# Side-chain changes in a nanobody against a Microviridae nonstructural protein

Target, a nonstructural protein from unclassified Microviridae (possibly one domain of it): MKIKIYATKDTVIGAYMKPFYMHNDMEAQRSFALAMQDENSENRKIAKDLQLYRIGEFDDETGEIKPDCEYLAKGSDYIKSEKGE

Starting nanobody: QVQLVESGGGLVQAGGSLRLSCAASGYTDGIVLVGWFRQAPGKEREGVAAMFIVDDYTLYADSVKGRFTISRDKGKNTVYLQMDSLKPEDTATYYCAALYLDEGDKPKVQWGQGTQVTVSS

The site is a largely hydrophobic set of strands and neighbouring loops. The nanobody's CDR1 and CDR2 meet target I3, I5, K18, P19, Y21, F58, D60 and I65. CDR3 reaches target Y16, I55, I65 and P67 to C69, while the framework lies against target T62, G63 and I65.

Residues are numbered sequentially along each chain, not by an antibody scheme. Every change is in the nanobody, and each mutant is built on and compared with the current lead, initially the starting design. All structures and binding effects are computed, not measured.

## V32I/G104H/P107V

Predicted affinity falls with V32I/G104H/P107V, and the mutant has no reliable pose. In the lead, V32 touches target P19, G104 has no stable partner, and P107 rests on target I55, D68 and C69. Replacing both a glycine and a proline may reshape CDR3, though no single change can be blamed.

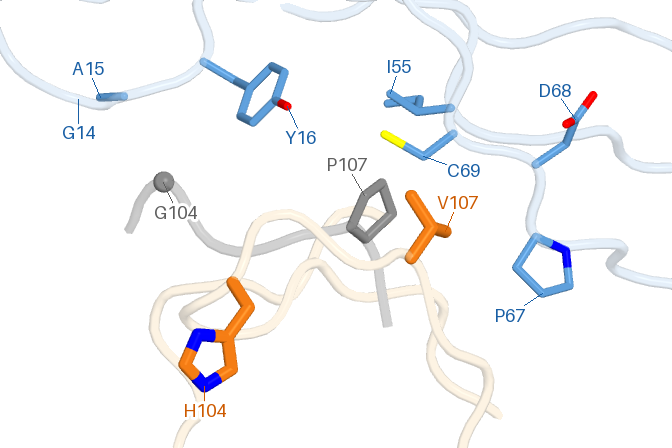
P107V and G104H near target Y16, I55, D68 and C69, with old side chains gray, new ones orange and target residues blue. Here and below, any dashes link polar atoms that lie close in one sampled model; the text goes by what most predictions agree on, which may be fewer bonds.

## L59F

L59F makes the modelled interaction much stronger and becomes the current lead. This CDR2 position keeps its partners, target I3, F58 and D60, and nanobody F52 now also reaches target F58. The broad aromatic ring probably covers this patch better than leucine does.

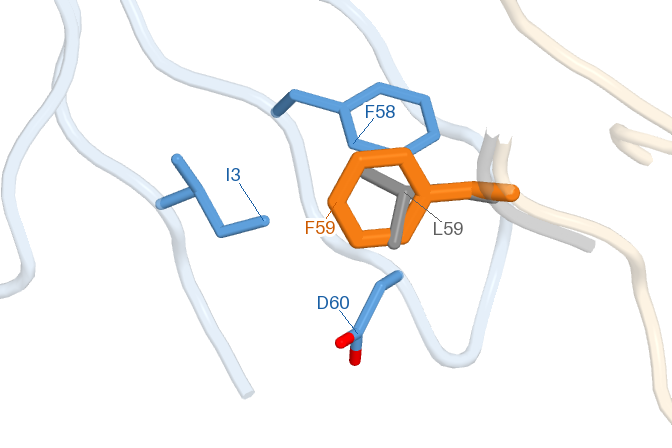
L59F beside target I3, F58 and D60.

## A97L/L101I/G104K

The CDR3 mutant A97L/L101I/G104K is expected to be a much weaker binder. L97 packs more fully on target I65, I101 keeps target Y16 and I55, and K104 finds no steady partner. Nanobody K106 loses target C69, but the contacts do little to explain so large a drop.

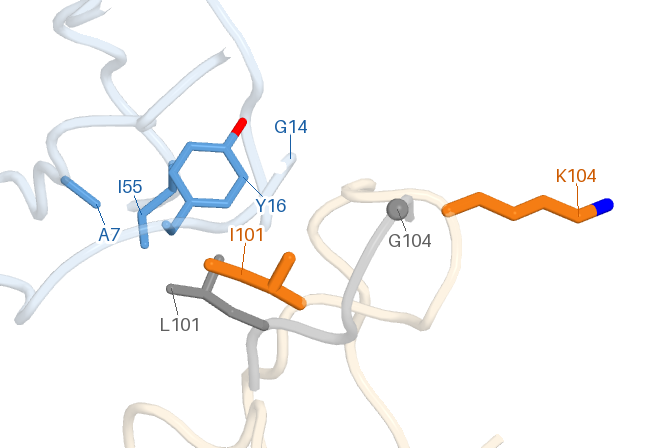
L101I and G104K near target A7, G14, Y16 and I55.

## L101W/D105G

Predicted affinity falls sharply with L101W/D105G, and no dependable pose emerges. In the lead, L101 lies on target Y16 and I55, and D105 grazes target Y16. Added bulk and added flexibility enter CDR3 together, so their effects cannot be separated.

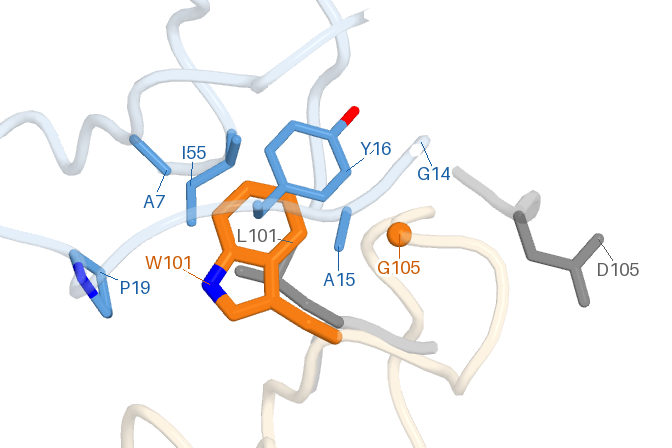
L101W and D105G overlaid on the lead's pose, near target A7, Y16, P19 and I55.

## F59I/L99M

F59I/L99M is predicted to be strongly deleterious. M99 adds target I55 to its contact with P67, but I59 gives up target I3 and D60, and nanobody L33 and F52 lose target F58. The smaller, branched isoleucine plausibly leaves that patch underfilled, although methionine may also contribute.

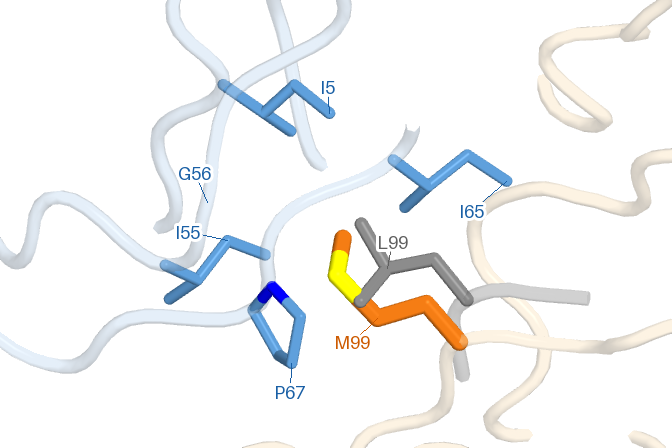
L99M among target I5, I55, G56, I65 and P67.

## V32I/L101W/V109A

V32I/L101W/V109A is superior by the score, and all three changes are carried forward. I32 and A109 keep target P19 and P67, respectively, while W101 extends beyond target Y16 and I55 to A7 and P19. In the framework, R45 gains a hydrogen bond to the target G63 backbone, and G47 switches its backbone bond from target T62 to D60.

The large indole ring may fill its hydrophobic site better, but its contribution is not isolated. V32I and L101W each appeared in an inferior mutant earlier, so the accompanying changes matter.

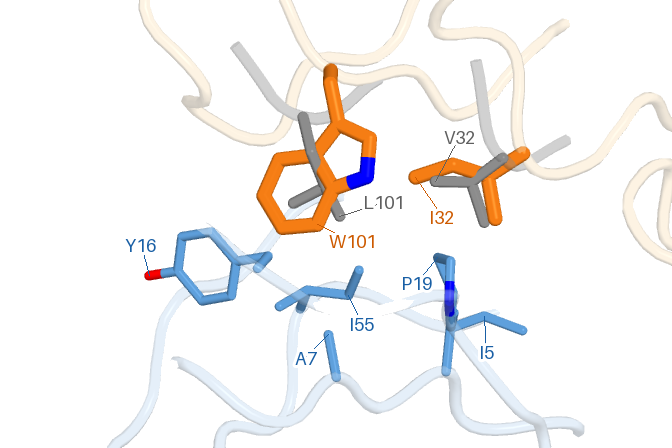
L101W and V32I near target A7, Y16, P19 and I55.

## D55E/D105E

The modelled interaction gets much weaker with D55E/D105E. Both changes keep the charge and add one carbon. In CDR2, E55 only brushes target Y21, as aspartate did, while E105 draws away from target Y16. The pose shifts and nanobody R45 loses its bond to target G63, suggesting that the extra length is poorly accommodated.

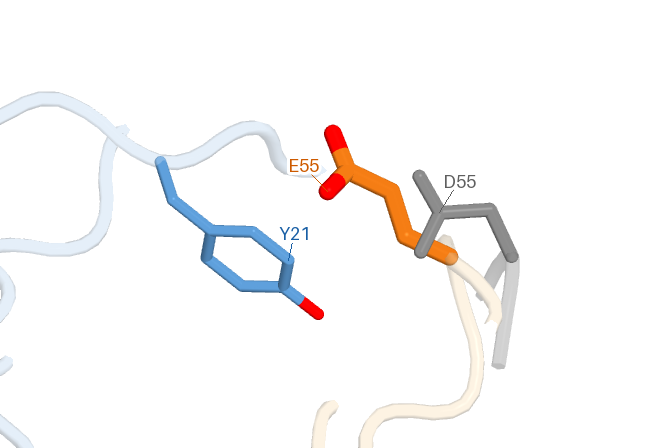
D55E beside target Y21.

## Y57H

Y57H is far inferior by the score. The CDR2 histidine keeps tyrosine's packing on target Y21 and adds a hydrogen bond to it. However, the framework bonds to target G63 and D60 disappear, as does nanobody F37's contact with target E64. These distant losses may outweigh the local gain.

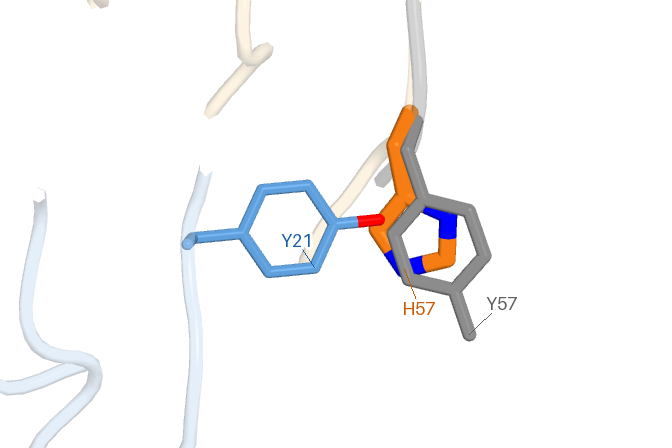
Y57H beside target Y21.

## Y57H/D105G

With Y57H/D105G, predicted affinity rises, and the pair joins the current lead. H57 again bonds to target Y21, but now the framework bonds survive and nanobody A61 gains target D60. G105 makes less contact with target Y16 than aspartate did.

Comparison with Y57H alone shows that D105G makes the difference in this background, perhaps by letting CDR3 relax. It brought no such rescue when paired with L101W earlier.

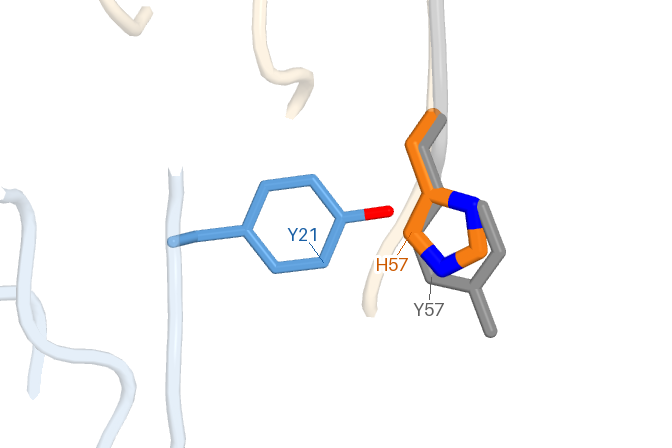
Y57H, from the double mutant, beside target Y21.

## L33H/W101M

L33H/W101M is expected to bind far more weakly, and its placement is uncertain. In the lead, CDR1 residue L33 sits against target I5, F58 and I65, where a polar histidine is probably unwelcome. Methionine also offers less surface than tryptophan to target A7, Y16, P19 and I55.

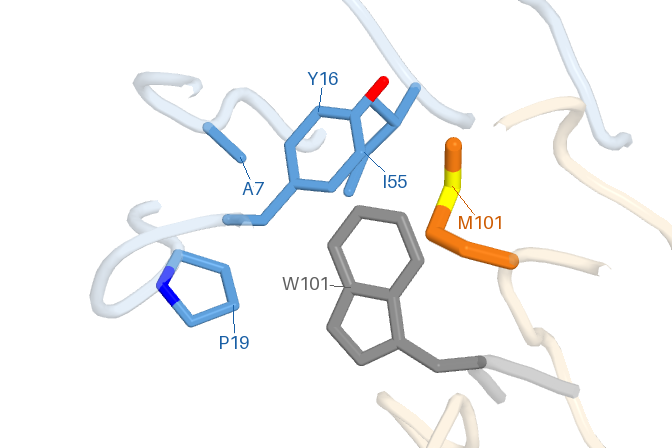
W101M near target A7, Y16, P19 and I55.

## A50I

A50I lowers predicted affinity greatly. The CDR2 side chain still meets target F58, but nanobody L33 loses that residue, and F37 and A61 lose target E64 and D60. Alanine seems to fill the available space, so isoleucine may push its neighbours away.

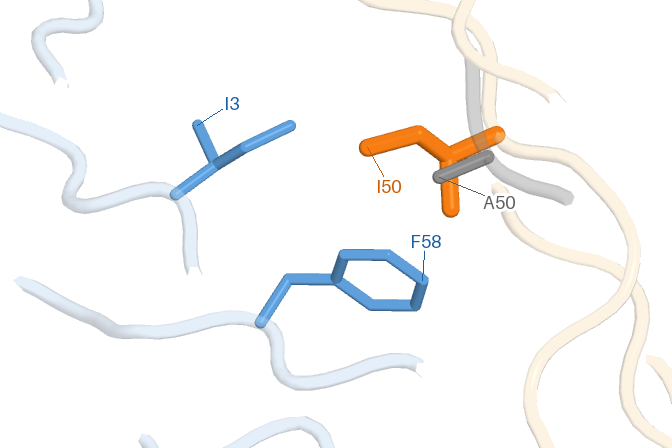
A50I beside target I3 and F58.

## I32S/F52A/G105S

I32S/F52A/G105S is predicted to be highly deleterious and yields no trustworthy pose. Alanine removes the ring that spans target I5, P19, F20 and Y21, while S32 puts a small polar group where isoleucine met target P19. Lost hydrophobic surface is a likely cause, though G105S may add to it.

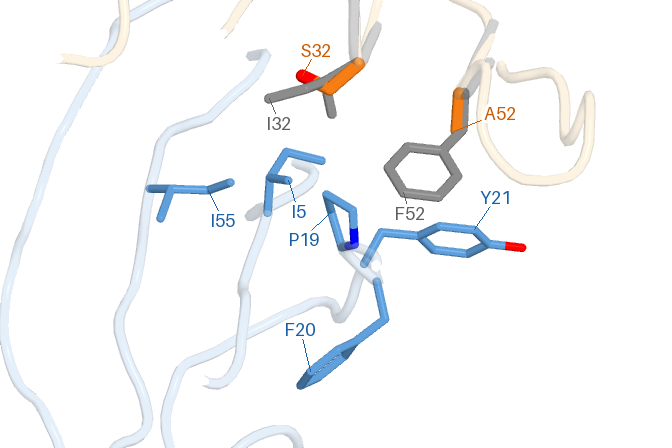
F52A and I32S overlaid on the lead's pose, near target I5, P19, F20 and Y21.

## L33K/G35K/F59M

The modelled interaction weakens drastically with L33K/G35K/F59M, and the nanobody cannot be placed with confidence. Two CDR1 lysines replace residues facing target F58, where burying charge would be costly. Methionine also removes the ring at position 59, which in this lead contacts target M1, I3 and Y21.

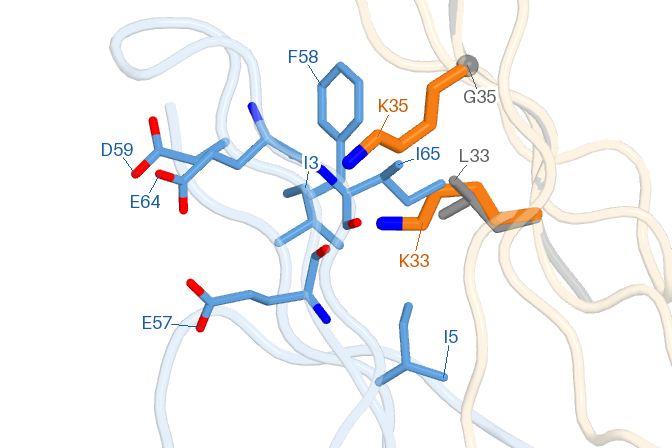
L33K and G35K overlaid on the lead's pose, near target I5, F58 and I65.

## V54I/A98V/L99F

V54I/A98V/L99F scores as far inferior. I54 stays on target K18, and V98 loses alanine's faint contact with target I65. F99 adds target I55 to leucine's partners, I5, G56, I65 and P67. The framework bonds to target G63 and D60 are lost, so the combined bulk may disturb how the nanobody sits.

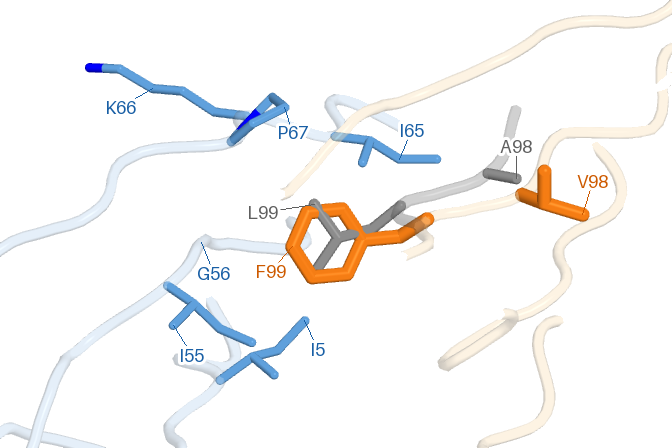
L99F and A98V near target I5, I55, I65 and P67.

## L99R

Predicted affinity drops steeply with L99R, which leaves no convincing pose. Leucine occupies a nonpolar site formed by target I5, G56, I65 and P67. Arginine is longer and charged, and probably cannot shed its water there without a heavy penalty.

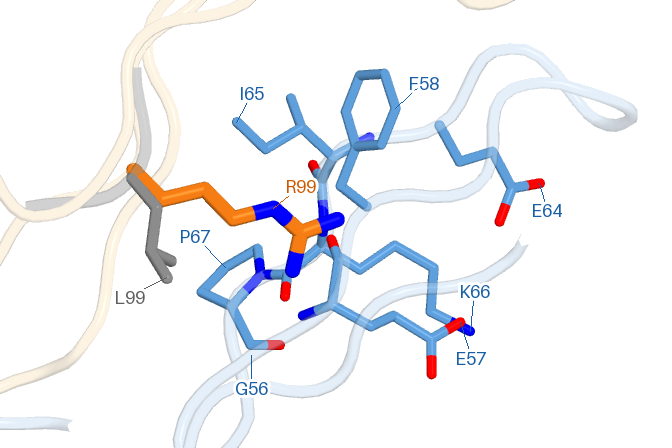
L99R overlaid on the lead's pose, near target G56, I65 and P67.

## A97I

A97I is expected to be a weaker binder. Isoleucine packs on target I65, which alanine hardly reaches, but nanobody F37 loses target F58, G63 and E64. The larger residue seems to displace framework packing. Leucine here was also part of an inferior mutant.

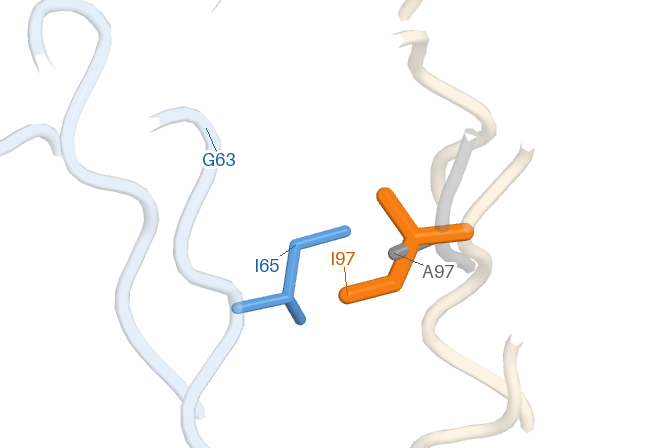
A97I beside target G63 and I65.

## I32L/F52Q

With I32L/F52Q the modelled interaction is much weaker and the pose unresolved. Leucine preserves the hydrophobic character of the residue facing target P19, whereas glutamine replaces the ring against target I5, P19, F20 and Y21. Losing that ring is the likelier cause, though neither change is tested alone.

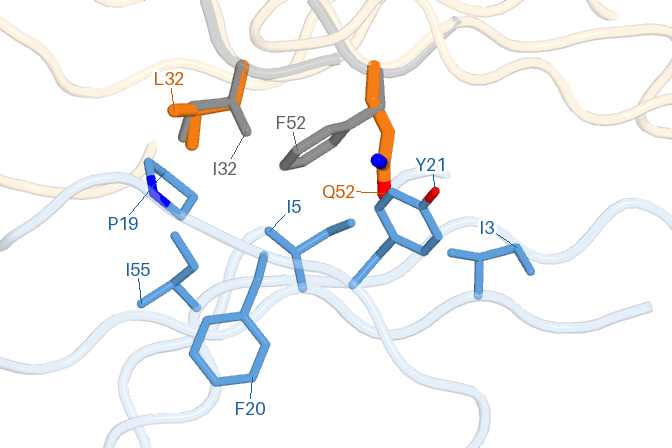
F52Q and I32L overlaid on the lead's pose, near target I5, P19, F20 and Y21.

## V54F

V54F is predicted to be very deleterious. Valine touches only target K18, while phenylalanine also reaches P19 and Y21. Nanobody F52 loses target P19, and R45 loses its bond to target G63. The new ring may compete with F52 for the same surface.

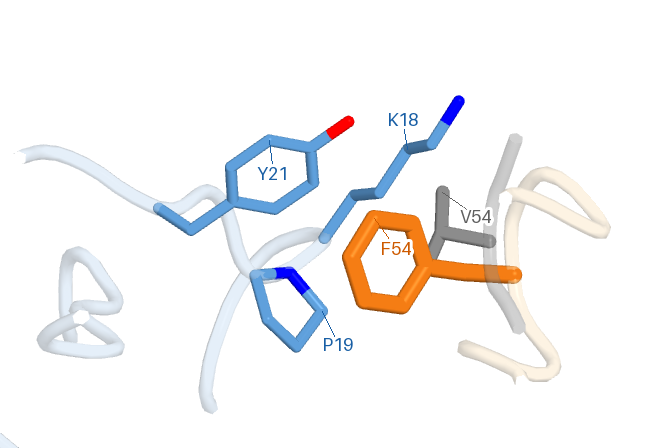
V54F beside target K18, P19 and Y21.

## H57Y/A109Q

Predicted affinity falls substantially with H57Y/A109Q. Q109 keeps target P67 and bonds to the target I65 backbone, while Y57 gives up the hydrogen bond to target Y21. The framework bonds to target G63 and D60 also vanish, a loss that could stem from either change.

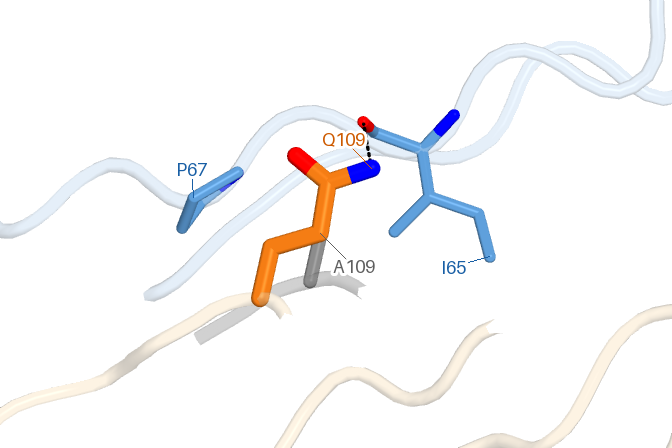
A109Q beside target I65 and P67.

## The resulting design

The best design overall carries V32I/Y57H/L59F/L101W/D105G/V109A. It is predicted to bind far more strongly than the starting nanobody, and its interface is modelled with confidence.

Final sequence: QVQLVESGGGLVQAGGSLRLSCAASGYTDGIILVGWFRQAPGKEREGVAAMFIVDDHTFYADSVKGRFTISRDKGKNTVYLQMDSLKPEDTATYYCAALYWDEGGKPKAQWGQGTQVTVSS

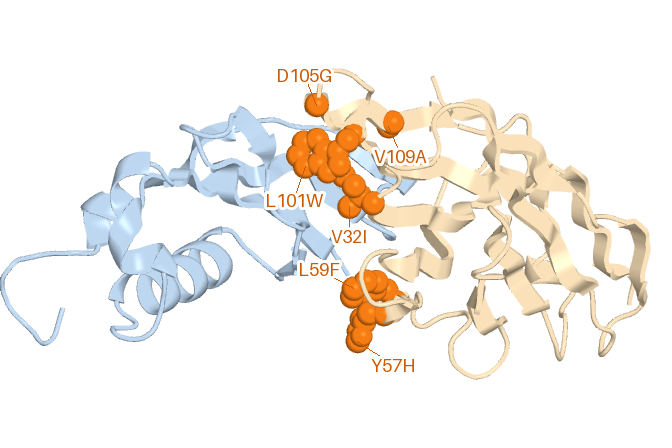
The whole final complex, with the target pale blue, the nanobody pale orange and side chains that differ from the start as orange spheres.

## What this target wants from a binder

The predictions favor aromatic side chains at three nanobody positions: F52 over target I5 and P19 to Y21, F59 near target I3, and W101 against target A7, Y16, P19 and I55. Only the benefit of F59 is shown by a single change. Leucines at 33 and 99 cover the nonpolar surface around target I5 and I65, supported by I32 on target P19 and P107 on target I55 and P67.

They favor small residues at 50, 54 and 97, where extra bulk costs neighbouring contacts. H57, bonded to target Y21, is favored when accompanied by G105.

The framework also carries the interface, through F37 packing and the bonds from R45 and G47 to the backbone of target G63 and D60. The predictions argue against changes that disturb these contacts, even when they add a local one, and against polar or charged side chains at 33, 52 and 99.